Editing a minibinder against a Pontibacter response regulator

The surface the binder covers is made of two helical stretches, a short piece of strand and the adjoining loops. It belongs to a response regulator from Pontibacter, possibly a single domain of the protein. The binder is a 64-residue miniprotein with four strands.

Target sequence: MRIAIFENEYDAAVRTPFQAVNIIYFNNSLSVENFPSSQAFGKFYKINQYDKVFIDIDLSKNSEMDGFDVAREILKLGYPETRIIILTGHLGIQAKIVEKGLPKLKVVTKPIFLDDLRAALQ

Starting binder: MERKKYTYREVRERKRGRRRRLRRKRLRKRARDKDGNLLVIEIDERYSKRGGKLYQDIKIYEYN

Predicted starting complex, target first:
């Protein structure tokens, strides 16, 4: 399973929960790639190579596109909404997702607890 | 033998139950990585009564 993670603070908050879940529950079968910005990812048509995409909503610092923009773009390319997971430190993000014109997406709140991450990866 | 330690902690909500302990998940697991290194993973996660995430500590020790 190939996973793309759009997150500018990957090493500080995201790497370790993913490592733990991968080892404990996925037998190290996950291939995880971090992209700290939209421009680091490059051409979005390659998104179809990934089985799941995690998007930090607060990506905008040092990124040309924010997390909502990234989600919108990959949906336009036909990427399935069931494969998109929003990362957020904010409560009530579902209302904002709808306000941004996006479908209801899966959400994992920070800090990333292992059971929440495991459920999102199933 | 190499040892790596990763710790993550965040306190999001300062709710307390006057008569109840906080929900808690603690576990310790052993595994091998693809290179055959022994990994010991310790997890301590605590929730408020309302489900707020109060505390997380994840430690991964690597032994060669």
């Amino acid at each position: 399973m190939r996973i793309a993670i759009f997150e500018n603070e990957y090493d500080a908050a995201v790497r370790t929960p993913f490592q733990a879940v991968n080892i404990i529950y996925f037998n190290n079968s996950l291939s995880v790639e971090n992209f700290p910005s939209s421009q680091a990812f490059g051409k979005f048509y390659k998104i179809n190579q990934y089985d799941k995409v995690f998007i930090d909503i607060d990506l905008s610092k040092n990124s040309e596109m924010d997390g909502f923009d990234v989600a919108r773009e990959i949906l336009k390319l036909g990427y399935p909404e069931t494969r998109i997971i929003i990362l957020t430190g904010h409560l009530g993000i579902q209302a904002k997702i709808v306000e941004k014109g996006l479908p209801k997406l899966k959400v994992v709140t920070k800090p990333i607890f292992l059971d929440d991450l495991r459920a999102a990866l199933q | 033998m190499e040892r790596k330690k990763y710790t993550y902690r965040e306190v999001r909500e300062r709710k307390r139950g006057r008569r109840r302990r906080l929900r808690r998940k603690r576990l310790r697991k052993r595994a091998r990585d693809k290179d055959g290194n022994l990994l010991v993973i310790e997890i301590d996660e605590r929730y408020s009564k309302r489900g707020g995430k109060l505390y997380q500590d994840i430690k991964i020790y690597e032994y060669n």

All structures and outcomes here are computed, and none has been confirmed by experiment. Edits always refer to the binder, and each trial is compared with the working design, the best one so far.

Trial 1 makes the edit I41A in the third strand, where Ile41 rests against the target's Ile23 and Ile24. The modelled interaction gets much stronger. Alanine keeps both partners, while the binder's Ala31 reaches target Ile23 and Asn27 and its Arg32 forms a backbone hydrogen bond with Asn28. The smaller side chain probably lets the sheet settle closer to the helix. I41A enters the working design.

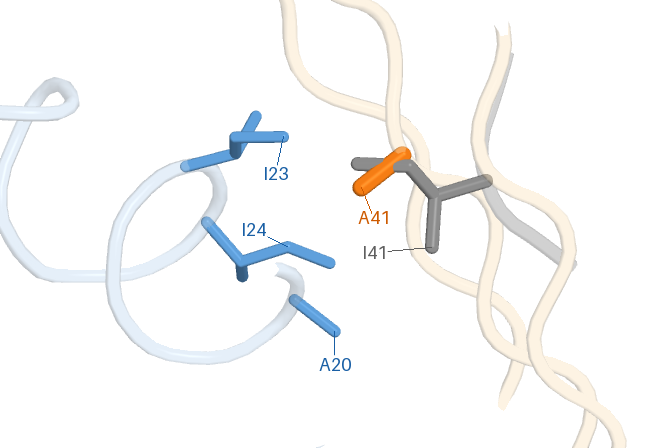
I41A beside target Ala20, Ile23 and Ile24, with the old side chain gray, the new one orange and target residues blue. Only one of the repeated predictions is pictured each time, with dashes for its possible hydrogen bonds; a bond that most other predictions lack is treated as absent in the text.

Trial 2 combines L27F, D33N and E45F. Leu27 lies against target Ile24 and Tyr25, Asp33 grazes Asn28, and Glu45 sits near the like-charged Asp115. This variant comes out far behind in the prediction. Phe27 loses Tyr25, Asn33 changes little, and Phe45 only brushes Leu114. Relieving a possible charge repulsion is not enough here, perhaps because neither new ring fits well.

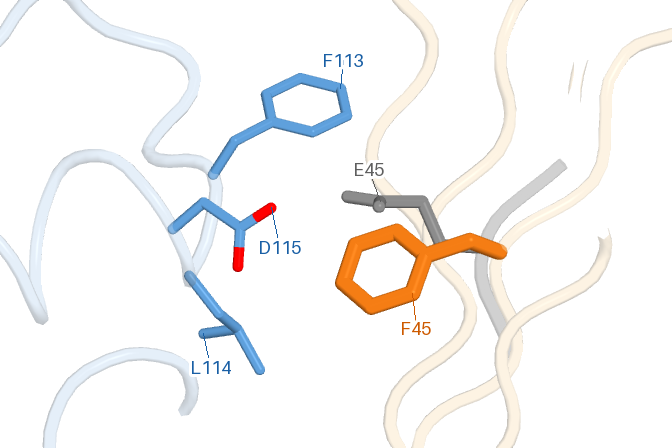
E45F with target Phe113, Leu114 and Asp115.

Trial 3 brings A31E, L39I and A41K. All three old residues touch target Ile23, with Ala31 also meeting Asn27 and Ala41 meeting Ile24. The prediction puts the variant far behind, and it finds no reliable placement on the target. Long, charged side chains plausibly suit this close, hydrophobic spot poorly, though the edits cannot be separated.

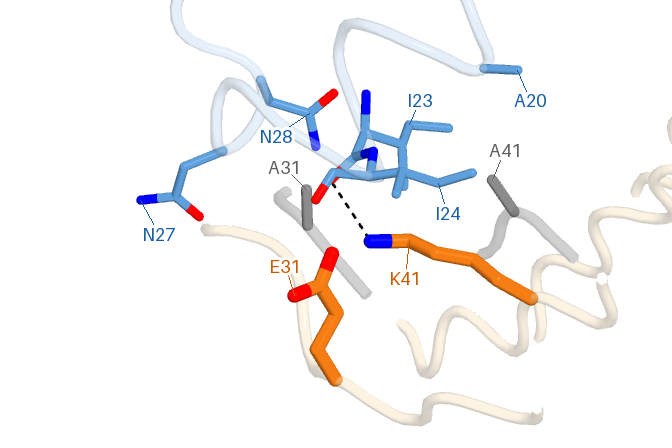
A41K and A31E near target Ala20, Ile23, Ile24, Asn27 and Asn28.

Trial 4 tests M1G, R19Y and I60V. Met1 and Arg19 are loop residues without lasting target contact, while Ile60, in the fourth strand, leans on target Thr16, Gln19 and Ala20. The variant comes out ahead in the prediction. Val60 touches those residues and Ile23 only lightly, the loop positions remain free, and binder Leu39 gains target Asn28. Less bulk against the helix may help, but the contacts do not single out a cause. All three edits are carried forward.

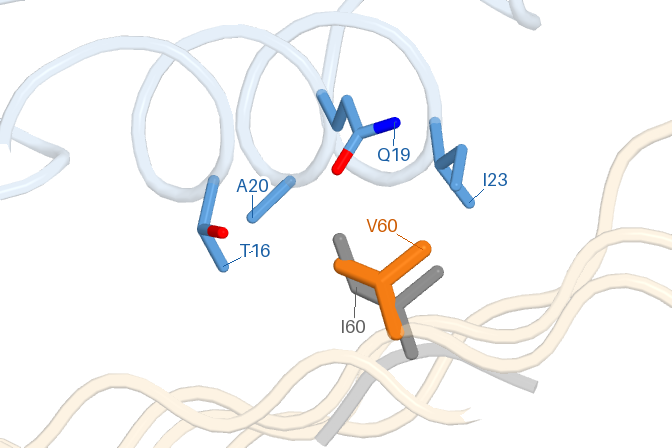
I60V with target Thr16, Gln19, Ala20 and Ile23.

Trial 5 is E45D alone. In the working design, third-strand Glu45 now lies against target Phe113 and Leu114 and hydrogen-bonds to the Leu114 backbone. The modelled interaction gets weaker. Asp45 holds no stable contact, and binder Tyr47 loses Phe113, although Tyr8 and Gln56 pick up hydrogen bonds to the target backbone. Aspartate keeps the charge but is one carbon shorter, so reach seems to matter.

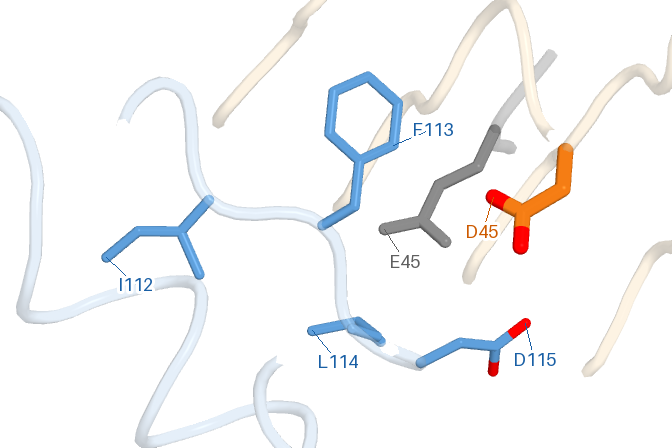
E45D beside target Ile112, Phe113, Leu114 and Asp115.

Trial 6 joins Y6S and E62K to E45D. Tyr6 skims target Thr16 and Gln19, Glu62 has no regular partner, and Glu45 holds the Leu114 backbone. In the prediction, the combination falls far behind. None of the new residues keeps hold of the target, and binder Lys53 loses its hydrogen bond to the Thr109 backbone. The drop exceeds that of E45D alone, suggesting a further cost from one or both added edits.

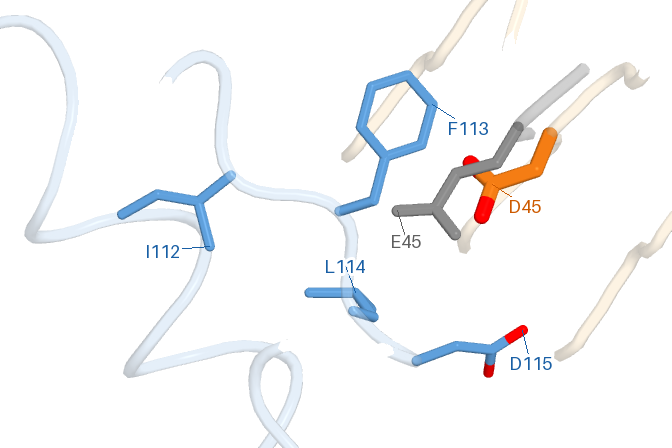
E45D, shown with target Ile112, Phe113, Leu114 and Asp115.

Trial 7 makes I58V in the fourth strand, where Ile58 covers target Thr16 and Pro17. The variant comes out behind in the prediction. Val58 meets Leu114 instead, and binder Lys25 loses its salt bridge to Asp115. With one carbon fewer, valine probably fills the space between the two target helices less well.

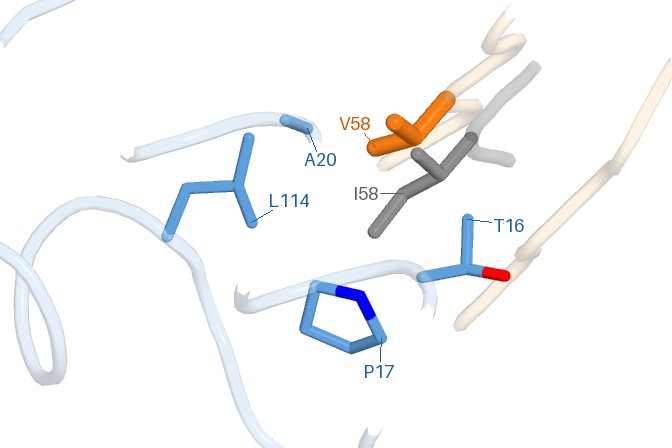
I58V among target Thr16, Pro17, Ala20 and Leu114.

Trial 8 applies L39K, E45D and L54T. Leu39 contacts target Ile23 and Asn28, Glu45 contacts Phe113 and Leu114, and Leu54 brushes Phe113. The result is a weaker modelled interaction. The binder shifts, Lys39 retains only Ile23, and Asp45 and Thr54 lose touch with the target. E45D carries a cost by itself, so this says little about the other two edits.

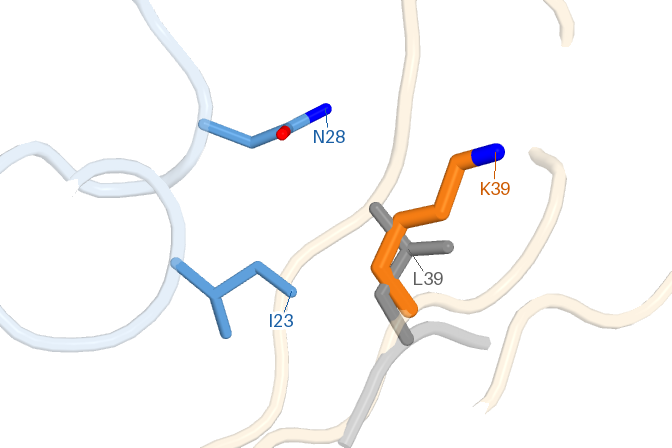
L39K next to target Ile23 and Asn28.

Trial 9 makes I58S, again replacing the isoleucine over target Thr16 and Pro17. The modelled interaction becomes much weaker. Ser58 only grazes Thr16, Ala20 and Leu114, and binder Ala31 and Leu39 lose target Asn27 and Asn28. Serine is smaller and more polar than valine, so the larger loss fits a need for hydrophobic bulk.

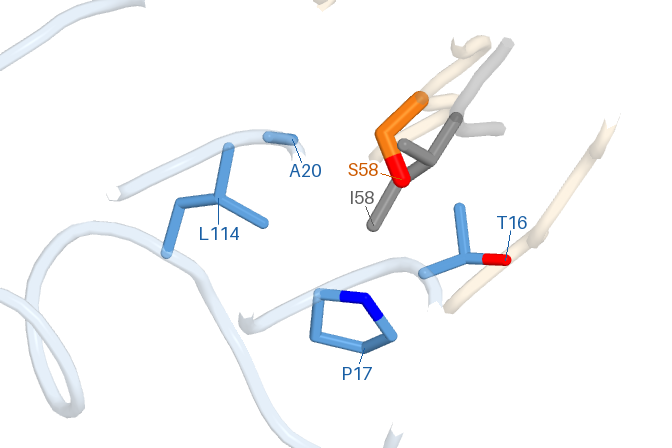
I58S among target Thr16, Pro17, Ala20 and Leu114.

Trial 10 groups R12Y, Y47T and I58T. Arg12 is at the fringe of target Pro111, Tyr47 rests on Phe113, and Ile58 covers Thr16 and Pro17. The prediction places this variant behind. Tyr12 sits more firmly on Pro111 and Thr47 keeps Phe113, but Thr58 retains only Thr16. That agrees with the other smaller residues at 58, though this edit is not isolated.

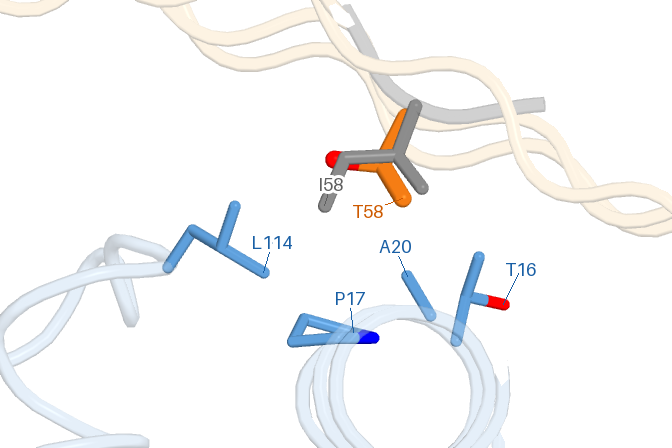
I58T among target Thr16, Pro17, Ala20 and Leu114.

Trial 11 is R30S, at a second-strand arginine that just reaches target Ile23. The variant comes out level in the prediction. Serine makes the same faint contact, so the long, charged side chain apparently adds little. The edit is not kept.

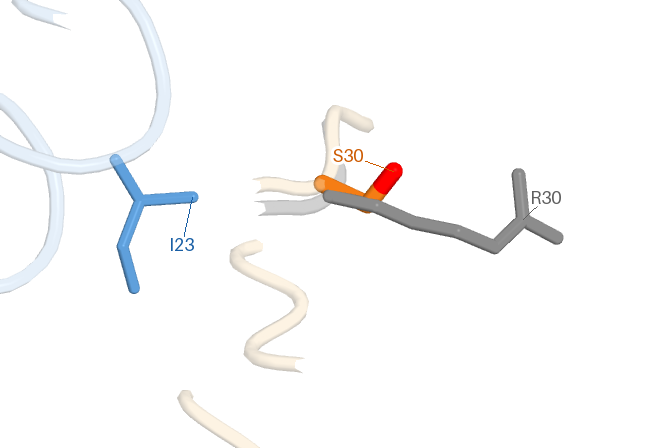
R30S near target Ile23.

Trial 12 tries V40I in the third strand, where Val40 has only a glancing contact with target Ile23. The modelled interaction is essentially unchanged, as is that contact. Strand side chains alternate in direction, so this one, between Leu39 and Ala41, probably faces away. The working design keeps valine.

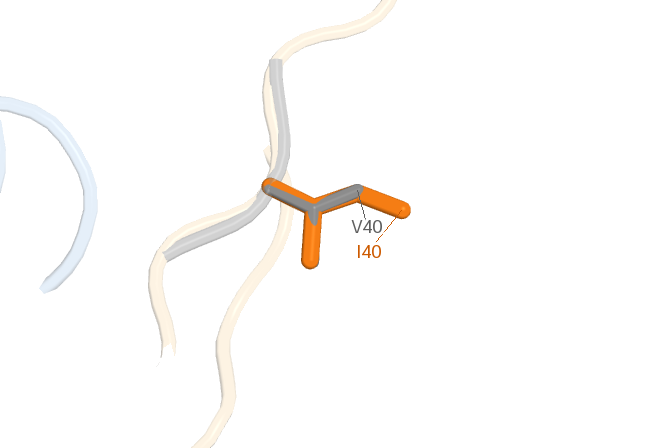
V40I, with no target residue close enough to be drawn.

Trial 13 combines A41R, E45Q and Y55K. Ala41 nestles against target Ala20, Ile23 and Ile24, Glu45 bonds to the Leu114 backbone, and Tyr55 skims Phe113. The variant lands far behind in the prediction, with no dependable binding arrangement. Arginine is probably too large for the space at 41, although the other edits may contribute.

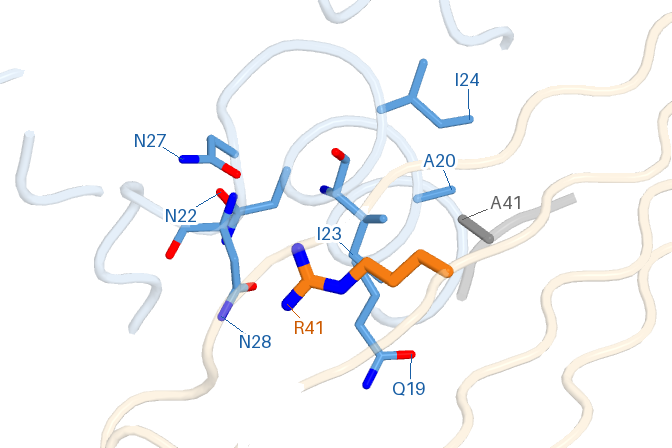
A41R laid onto the earlier design's pose, near target Ala20, Ile23, Ile24 and Asn27.

Trial 14 makes Y6S, A41V and K53F. Tyr6 grazes target Thr16 and Gln19, and Ala41 faces Ala20, Ile23 and Ile24. Lys53 hydrogen-bonds to Thr109 and the Pro111 backbone, lies against Pro111 and Phe113, and forms a salt bridge with Asp116. This set comes out far behind in the prediction, and its position on the target is uncertain. Phenylalanine cannot supply lysine's polar bonds, and valine restores branching at 41, so either could be responsible, as could the loss of Tyr6.

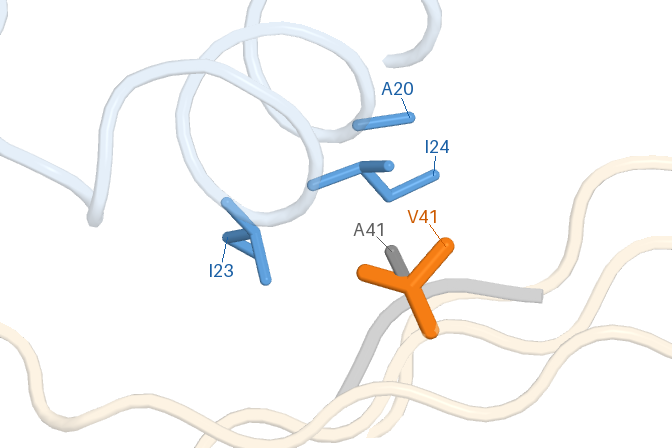
A41V facing target Ala20, Ile23 and Ile24.

Trial 15 tests A31K, Q56V and E62R. Ala31 touches target Ile23 and Asn27, Gln56 rests on Phe113 and hydrogen-bonds to the Ile112 backbone, and Glu62 is unpartnered. Again the prediction leaves the variant far behind, without a trustworthy complex. Lysine may crowd position 31 and valine's side chain cannot hydrogen-bond, but neither explanation is tested alone.

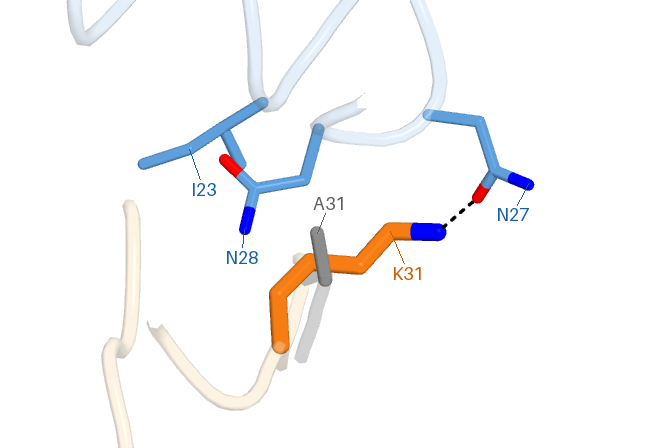
A31K near target Ile23, Asn27 and Asn28.

Trial 16 brings E10A, R30S and I43L. First-strand Glu10 lies on target Pro111, Arg30 brushes Ile23, and third-strand Ile43 touches Ile24 and Leu114. The modelled interaction gets stronger. Ala10 meets both Pro111 and Phe113, Ser30 skims Ile23 and Asn27, and Leu43 keeps only Leu114. Binder Arg12 gains Phe113 and a salt bridge to Asp116, and Tyr8 bonds to the Ile112 backbone. Removing Glu10 may let the first strand approach this acidic edge. R30S was neutral alone, which points toward the other two edits without separating them. All three join the working design.

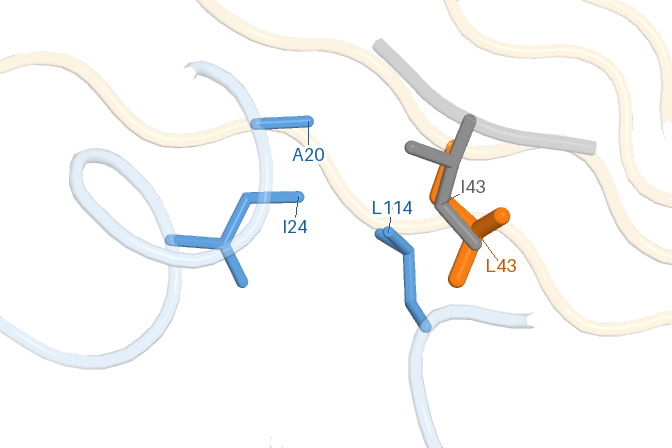
I43L with target Ala20, Ile24 and Leu114.

Trial 17 applies R16D, R21H and K29R. Arg16 and Arg21 are loop residues with no persistent target contact, and Lys29 lies across target Ile23 and Ile24. The prediction shows about no change. The loop positions stay unengaged and Arg29 keeps Ile24, presumably through its hydrocarbon stem, as lysine does. These edits are left out.

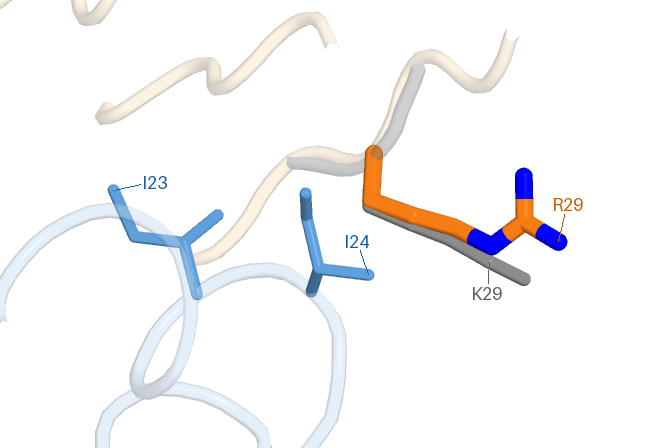
K29R beside target Ile23 and Ile24.

The best design overall comes from trial 16 and carries M1G, E10A, R19Y, R30S, I41A, I43L and I60V. It comes out far ahead of the start in the prediction, with a confidently modelled interface.

Final binder: GERKKYTYRAVRERKRGRYRRLRRKRLRKSARDKDGNLLVAELDERYSKRGGKLYQDIKVYEYN

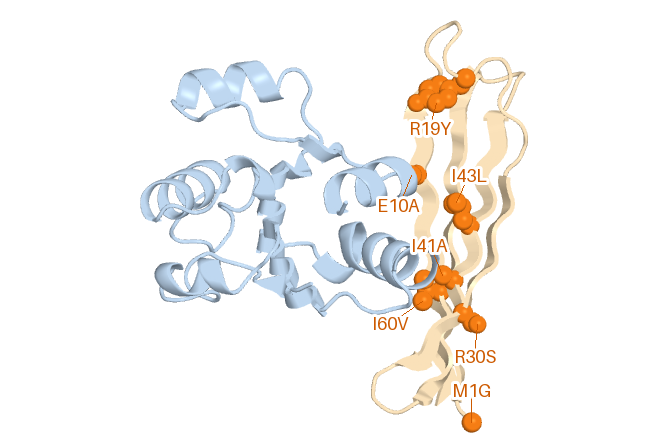
The whole final complex, with the target pale blue, the binder pale orange and side chains that differ from the start as orange spheres.

The predictions favor a close hydrophobic fit against the target's Ala20, Ile23 and Ile24, with alanine at binder position 41 and Leu39 and Val60 nearby. They favor isoleucine at 58 and accommodate Leu43, both meeting target Leu114 in the final model. Around the target's Pro111 to Asp116, the favored design offers Ala10 and Leu54 as nonpolar partners for Phe113, Tyr8 and Gln56 for backbone hydrogen bonds, and Lys25 and Arg12 for salt bridges to Asp115 and Asp116. Glutamate is preferred to aspartate at 45, although its backbone bond is absent from the final model, where it sits near Asp115.

The clearest things to avoid, by these predictions, are bulk at 41, smaller or polar residues at 58, and aspartate at 45. Long, charged residues at 31 and the loss of Lys53 or Gln56 are suspect only from combined edits. Positions 30 and 40 and the loop positions 16 and 21 appear tolerant of the changes tried.